# Interface variants of a minibinder for a Burkholderia nucleotidyl transferase domain protein

The target is a polymerase nucleotidyl transferase domain-containing protein from Burkholderia, and the sequence used here may be a single domain of it. The site is largely helical, with contributions from strands and loops, and mixes hydrophobic side chains with charged ones.

Target sequence: MSQSNTQRSTIIDVRLFGSAARGDFDKSSDIDVLVISNKGKPNTKSLEQFLAEQFKGTVDISIYSIKRLKSMFREGHLFSWHLYCESHHLGYIGTTDIIAELGSPSPYKSASEDIAELLDLLETVRTEVQDSNNLTFEAGLIYVCLRNIALSASWCTGNGIKFGRNSPFEITTGNLSFPISRADYDVLVACRHASTRGTIATVPSREWVMEQANASHQWASDVNKWILECRKCQPSAGFATA

Starting minibinder, 65 residues: SKPLKDMTKEELQAELAIVRQQVADLEDIMFDVDNPPGHEIVEYENLLIKINRILDYLAAIAAAE

A model of the two together, with the target as the first chain:
């Protein structure tokens, strides 16, 4: 009855998540798959064949240990909430629905801190755009800030957590209006994909990027004020304030 | 410690190597998802900003040569 049999890396669960699981998949979306392993990185050759039979398109496989997954659930990490709310167990042979076994994550308690950090990041972008030689990167970073602010703020709205790329258009924060047009937002997203995925995007002008950064910063500041009044998002005692 | 604007070319190149290693180390433990978590992404993006800032200073030095 040796414990040495636990040294081999095995697959515990395989989950579909992201836009394919949500049903808002578009041409820029990958098919996101998460493997939960007992440890390390298991052999995925058979899994890749299974996935190729089920999905057309690029499959992006990430691997987490069960230990990391449990830690994220205990801390109320937003990705654990994403998995809990939106992921699907794929029924790969020999696996179990580990999310069903774990149940709900702890509450997400850091929305105000996370929004404050993202607002600070957006202010950094505003100052960098004046002298940057990489405006595509700067524009993409505006998108990252906006999407993640909206994600964190959606926890406070009570209308469901908005995990998708389009979350800024989908949240309601009192009387606040999202100031970036759909067309301009799509350019910001394209700039992000060019920076991280190597896709082609038109290089935006410095003036245009500054306009987006200023409008975004104003909205983000107003969202930050709004969430400070939301009891669900108040910082916990013992954590640093923004 | 020393502001980037005050660094020599050689100091900027050394700092760039350090920051690039920090990015590589973080990428080894990050997951690749459409919806990255807020607090991990802020750390990652700040490192990328620093890289771009270093590259801008190096470009300015090259143009003055």
């Amino acid at each position: 009855m040796s414990q040495s049999n636990t040294q081999r890396s095995t697959i515990i669960d395989v989950r579909l998540f992201g836009s394919a699981a949500r049903g808002d998949f578009d041409k820029s979306s990958d098919i996101d798959v998460l493997v939960i392993s007992n440890k390390g990185k298991p052999n995925t050759k058979s899994l890749e064949q299974f996935l190729a039979e089920q999905f057309k398109g690029t499959v992006d496989i990430s691997i987490y240990s069960i230990k990391r997954l449990k830690s994220m659930f205990r801390e109320g990490h937003l990705f654990s909430w994403h998995l809990y709310c939106e992921s699907h167990h794929l029924g790969y042979i020999g696996t179990t629905d580990i999310i069903a076994e774990l149940g709900s994550p702890s509450p997400y308690k850091s929305a105000s801190e996370d929004i404050a950090e993202l607002l600070d990041l957006l202010e950094t972008v505003r100052t960098e755009v004046q002298d940057s030689n990489n405006l595509t990167f700067e524009a993409g970073l505006i998108y990252v800030c906006l999407r993640n602010i909206a994600l964190s703020a959606s926890w406070c709205t009570g209308n469901g957590i908005k995990f998708g790329r389009n979350s800024p258009f989908e949240i309601t924060t009192g009387n606040l209006s999202f100031p970036i047009s759909r067309a301009d937002y799509d350019v910001l997203v394209a700039c992000r994909h060019a920076s991280t995925r190597g896709t082609i995007a038109t290089v935006p002008s410095r003036e245009w990027v500054m306009e987006q950064a200023n409008a975004s910063h104003q909205w983000a500041s107003d969202v930050n004020k709004w969430i400070l009044e939301c009891r669900k998002c108040q910082p916990s005692a013992g954590f640093a304030t923004a | 410690s020393k502001p980037l604007k005050d660094m020599t070319k050689e100091e900027l190149q050394a700092e760039l190597a350090i920051v690039r290693q920090q990015v590589a180390d973080l990428e080894d433990i990050m997951f690749d998802v459409d919806n990255p978590p807020g607090h991990e992404i802020v750390e990652y993006e700040n490192l990328l900003i620093k890289i771009n800032r270093i590259l801008d200073y190096l470009a300015a030095i090259a143009a003055a040569e």

The binder meets this site with the end of its first helix, a connecting loop and its second helix. All structures and outcomes below are computed predictions, and no binding has been measured.

## The connecting loop and the second helix

Carrying D34I, the binder is predicted to interact more weakly with the target than the starting design does. Binder D34 lies in the loop and forms a salt bridge with target R197. Isoleucine cannot make that charge pair, which may explain the loss, although the variant's placement is too uncertain to show what I34 does instead.

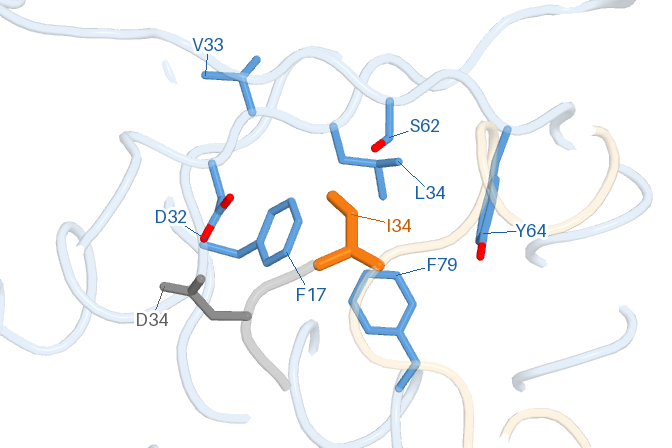
D34I laid onto the earlier design's pose near target F17, Y64 and F79, with the old side chain in gray, the new one in orange and target residues in blue. Dashes in these pictures mark polar contacts in a single prediction; the description keeps to bonds found in a majority of the models.

Applied to the starting design, D32Q+E45D is predicted to be detrimental to binding. Binder D32, in the loop, sits near the like charge of target D60, while binder E45, in the second helix, rests against target L121 and L141 and pairs with R192. No reliable complex emerges for the variant. Glutamine should ease the repulsion, so the shorter reach of D45 is a plausible cause, but the two effects are not separated.

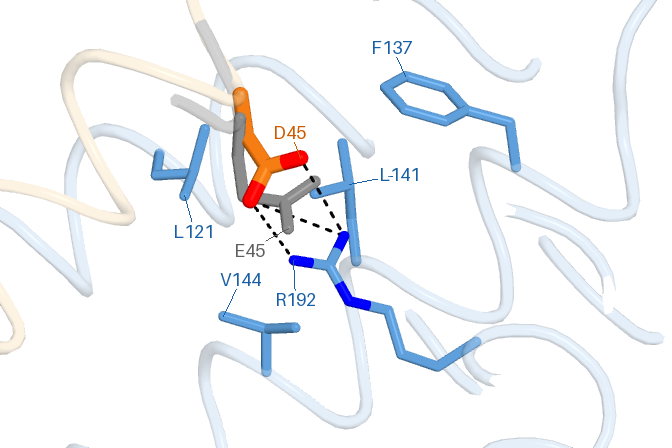
E45D among target L121, F137, L141, V144 and R192.

Relative to the starting design, V42W+R53Y gives a far poorer predicted binder. Along the second helix, V42 fits against target E117 and L118, and R53 forms a salt bridge with target E128. The variant has no well-defined position on the target. Tryptophan may be too large for the valine's space, and tyrosine gives up the positive charge.

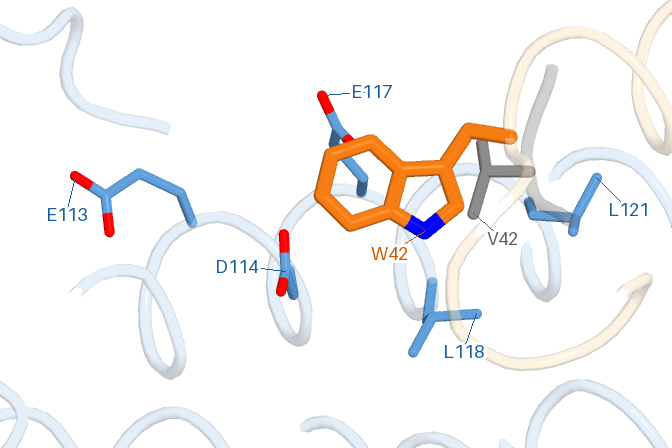
V42W laid onto the earlier design's pose beside target D114, E117, L118 and L121.

With E40K, binding is expected to improve greatly, and this variant becomes the best design so far. Binder E40, early in the second helix, touches and hydrogen bonds to target H77, whereas K40 has no stable partner. The binder shifts, so that its D32 lies against target R68 and makes backbone hydrogen bonds to target Y64 and R68. Binder I29 loses its hydrogen bond to target R68, D34 its salt bridge to target R197, and P37 its contact with target H77. The gain may reflect this repositioning or the acidic binder's reduced negative charge, since no direct lysine contact explains it.

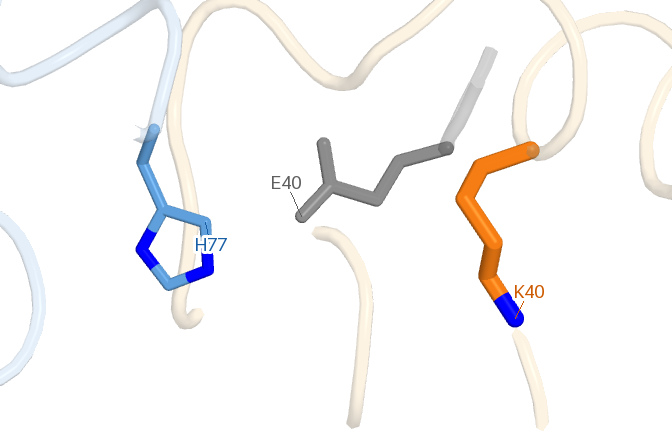
E40K beside target H77.

## The loop–helix junction and the far end of the second helix

The predicted effect of I41R+R53A is a large drop in target engagement relative to the best design so far. Binder I41, which meets target V144 in the starting design, now lies against N148, and binder R53 still pairs with target E128. The variant cannot be placed with confidence. A long, charged side chain may fit poorly at position 41, and alanine removes the salt bridge, so either edit could contribute.

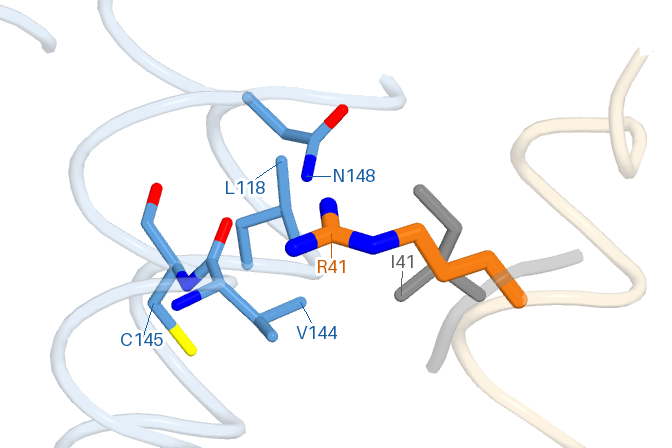
I41R laid onto the earlier design's pose among target L118, V144, C145 and N148.

Carrying N35M+I41H, the binder forms a far weaker modelled interaction than the best design so far. Its loop residue N35 nestles against target L78 and F79 and hydrogen bonds to H82 and R147. Methionine cannot reproduce the amide's bonding, and histidine replaces an aliphatic side chain with a polar ring beside target N148. Both explanations are inferences, as the new arrangement is unresolved.

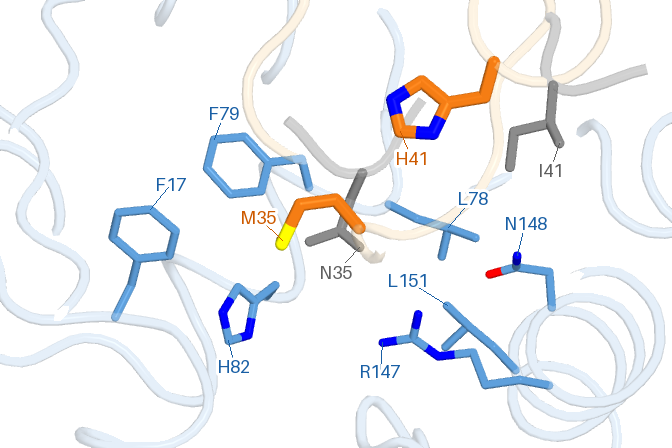
N35M+I41H with target L78, F79, H82, R147 and N148.

P37N+D56L is predicted to be detrimental to binding. In the loop, binder P37 only grazes target L78, S110 and D114, while D56, late in the second helix, hydrogen bonds to both the backbone and side chain of target N133. The variant docks differently, with N37 brushing target S71 and L56 resting on target N134. Losing the hydrogen bonds, the rigidity of proline, or both may account for the result.

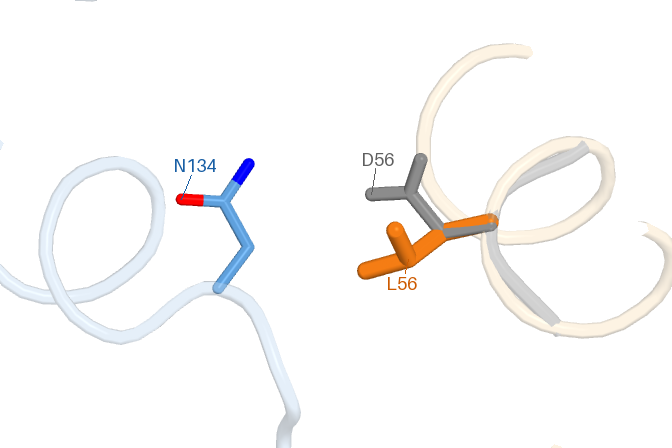
D56L beside target N134, with the old binder laid onto the new pose.

## The helical face and its neighboring loop positions

Relative to the best design so far, V33T+V42I makes a much poorer predicted binder. Its loop residue V33 has only glancing contact with target Y64, R68 and M72, whereas V42 is seated against target E117, L118 and L121. Although both edits are modest, the variant finds no dependable binding mode. An extra carbon at position 42 may crowd a close fit, or the threonine hydroxyl may disturb the loop.

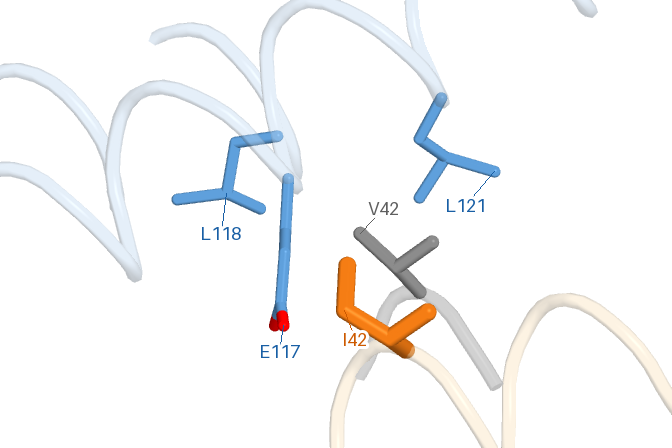
V42I against target E117, L118 and L121.

With I41L+E45D, binding is expected to be severely compromised. Leucine changes the branching of the side chain next to target N148, and aspartate shortens the one that spans target L121 and L141 to reach R192. The new contacts cannot be assigned. E45D has now fared badly with two different partners, which suggests, without isolating it, that length matters here as well as charge.

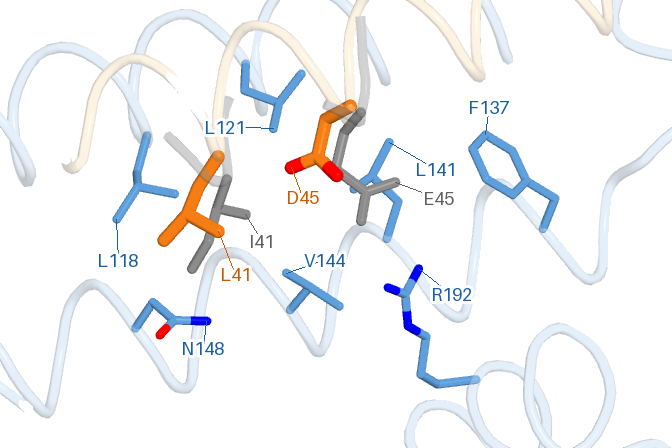
I41L+E45D laid onto the earlier design's pose near target L121, L141, V144, N148 and R192.

The computed effect of G38A+L48K is improved target engagement, and both edits join E40K in the best design so far. At the start of the second helix, binder G38 makes a backbone hydrogen bond to target D114, while A38 instead fits against D114 and L118. Binder H39 also loses its hydrogen bonds to target D114. Further along, K48 keeps the contact that L48 makes with target F137, presumably through its aliphatic stem. Alanine may help by filling a small space and favoring the helix, and lysine by offsetting negative charge, but the gain belongs to the pair.

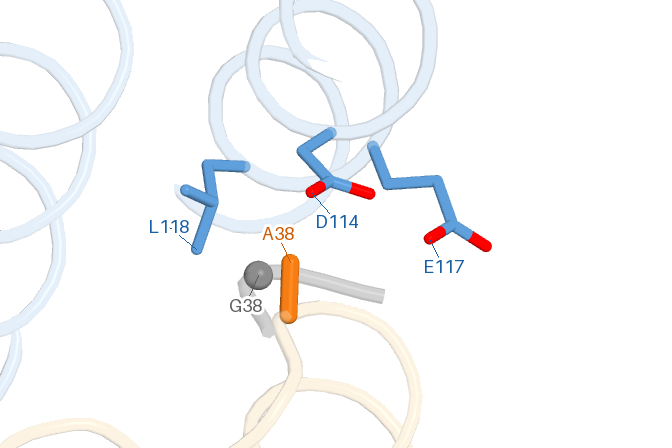
G38A next to target D114, E117 and L118.

Carrying N35E+I41R, the binder is predicted to interact far more weakly than the best design so far. Binder N35 lies against target L78 and F79 and hydrogen bonds to H82, and binder I41 still touches target N148. The variant has no trustworthy placement. Both edits bring longer, charged side chains into partly hydrophobic surroundings, where crowding and the cost of shedding water could count against them.

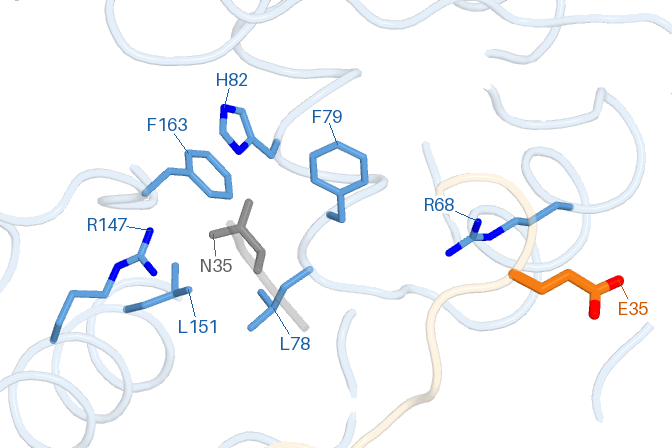
N35E laid onto the earlier design's pose among target L78, F79, H82 and R147.

Applied to the best design so far, the reversion K40E is predicted to be about neutral for binding, and K40 is retained. Neither side chain holds a steady contact with the target in this background. The earlier benefit of lysine therefore appears to depend on context. G38A+L48K may have made it redundant, although the contacts do not show how.

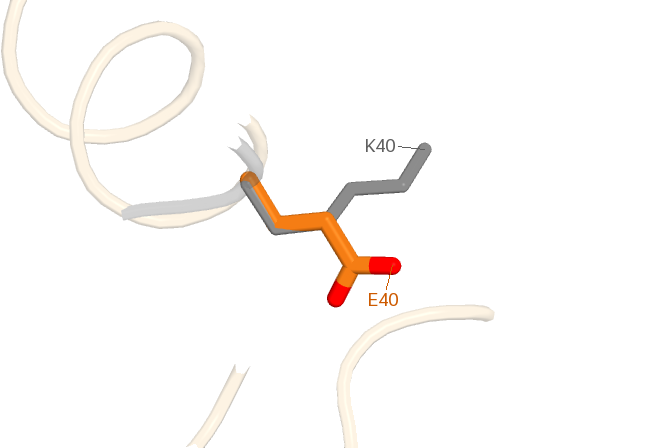
K40E, with no target residue close enough to be drawn.

## The loop and the adjoining helical turns

Relative to the best design so far, N35V+I41N yields a far poorer predicted binder. The modelled binding mode changes: V35 merely skims target R68, in place of the contacts of N35 with target L78, F79 and H82, and N41 finds nothing stable to replace target N148. Exchanging the polar and nonpolar characters of these positions seems to suit the site poorly, though their separate contributions are unknown.

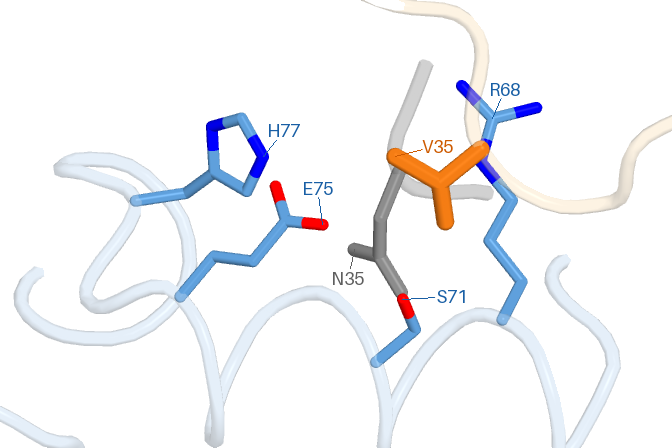
N35V near target R68, S71, E75 and H77, with the old binder laid onto the new pose.

With D34S+V42Y, binding is expected to suffer greatly. Binder D34 now rests against target F17 and F79, close to the like charge of the target's own D32, and binder V42 remains against target E117, L118 and L121. The variant's position is uncertain. Serine may surrender some loop contact, while tyrosine, like tryptophan and isoleucine, may exceed the room available at position 42.

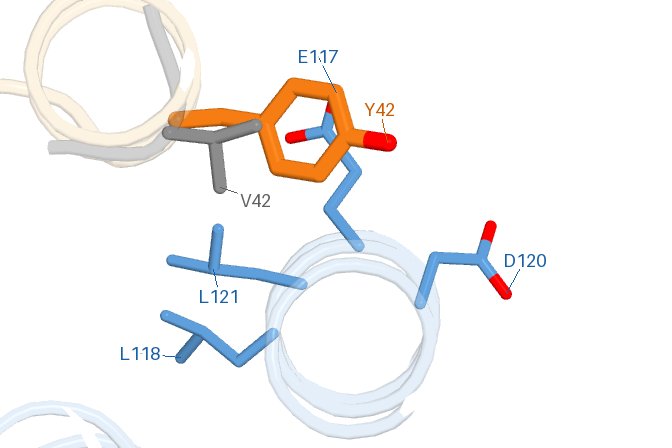
V42Y laid onto the earlier design's pose beside target E117, L118, D120 and L121.

The predicted effect of D32P+E45L is sharply reduced target engagement. Binder D32 is in only marginal contact with target Y64 here, but proline restricts the backbone and could reshape the loop. Leucine at position 45 could suit target L121 and L141, yet it cannot preserve the glutamate's salt bridge with target R192. The modelled complex is too uncertain to distinguish these possibilities.

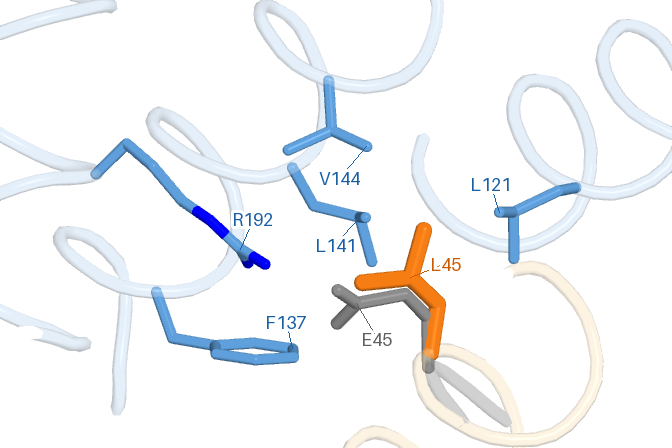
E45L laid onto the earlier design's pose among target L121, F137, L141, V144 and R192.

Carrying F31G+P36S, the binder forms a stronger predicted interaction than the best design so far, and both edits are kept. Binder F31 touches target Y64 and F79 in the starting design, but by this stage neither it nor P36 has a steady partner. Afterward, G31 lightly brushes target R68, S36 remains unengaged, and binder N35 loses its contact with target L78 and its hydrogen bond to H82. These contacts do not explain the gain. One possibility is that a more flexible loop settles more easily against the target.

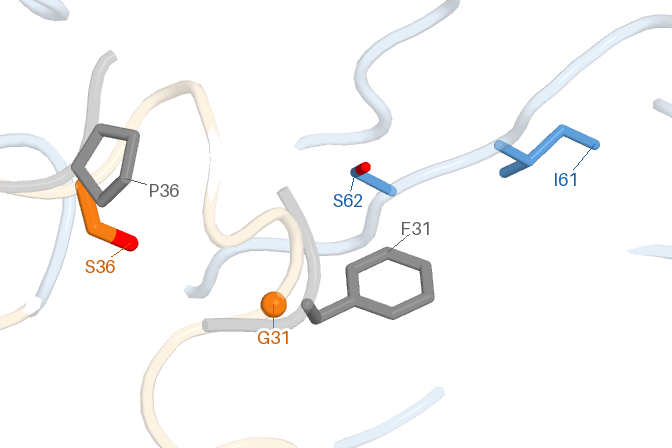
F31G+P36S with target I61 and S62.

## The interface as a whole

The best design overall is F31G+P36S+G38A+E40K+L48K. It is predicted to bind far better than the starting design, and its interface is modelled with confidence.

Final sequence: SKPLKDMTKEELQAELAIVRQQVADLEDIMGDVDNSPAHKIVEYENLKIKINRILDYLAAIAAAE

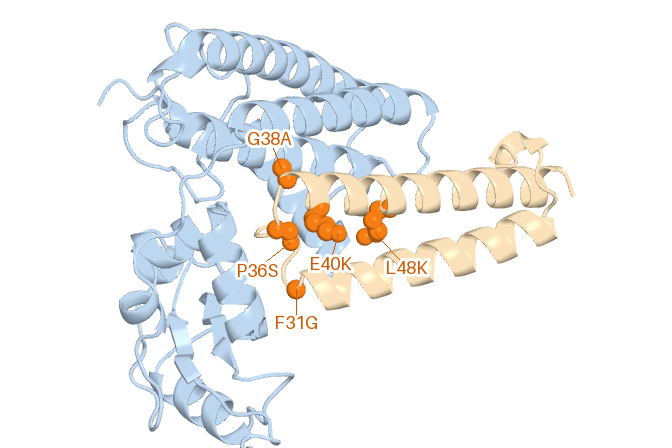
The whole final complex, with the target in pale blue, the binder in pale orange and the side chains that differ from the start as orange spheres.

The predictions favor a binder whose second helix covers the target's hydrophobic strip of L118, L121, F137 and L141 and pairs with the charges beside it. That means a small residue such as alanine at binder position 38, a compact valine at 42, and a glutamate at 45 long enough to reach target R192. Binder K48 and I49 supply aliphatic surface against target F137, R53 offers a positive charge to target E128, and D56 hydrogen bonds to target N133.

At the other end of the interface, the backbones of binder I29 and M30 hydrogen bond to target R68, while binder N35 and P37 meet target F79 and H77, respectively. Aspartate is favored over isoleucine at binder position 34, where it finally makes a salt bridge with target R192 and a backbone hydrogen bond to R147. Position 31 need not be aromatic, and position 40 accepts either charge in the design carrying G38A+L48K.

The predictions disfavor variants that enlarge binder V42, shorten or neutralize E45, replace N35, or remove the polar groups of R53 or D56. They also disfavor every variant that replaces I41, even though it is not among the final design's main contacts. These cautions rest on paired edits, so they are firmest at positions 35, 41, 42 and 45, where different substitutions repeatedly accompany weaker predicted binding.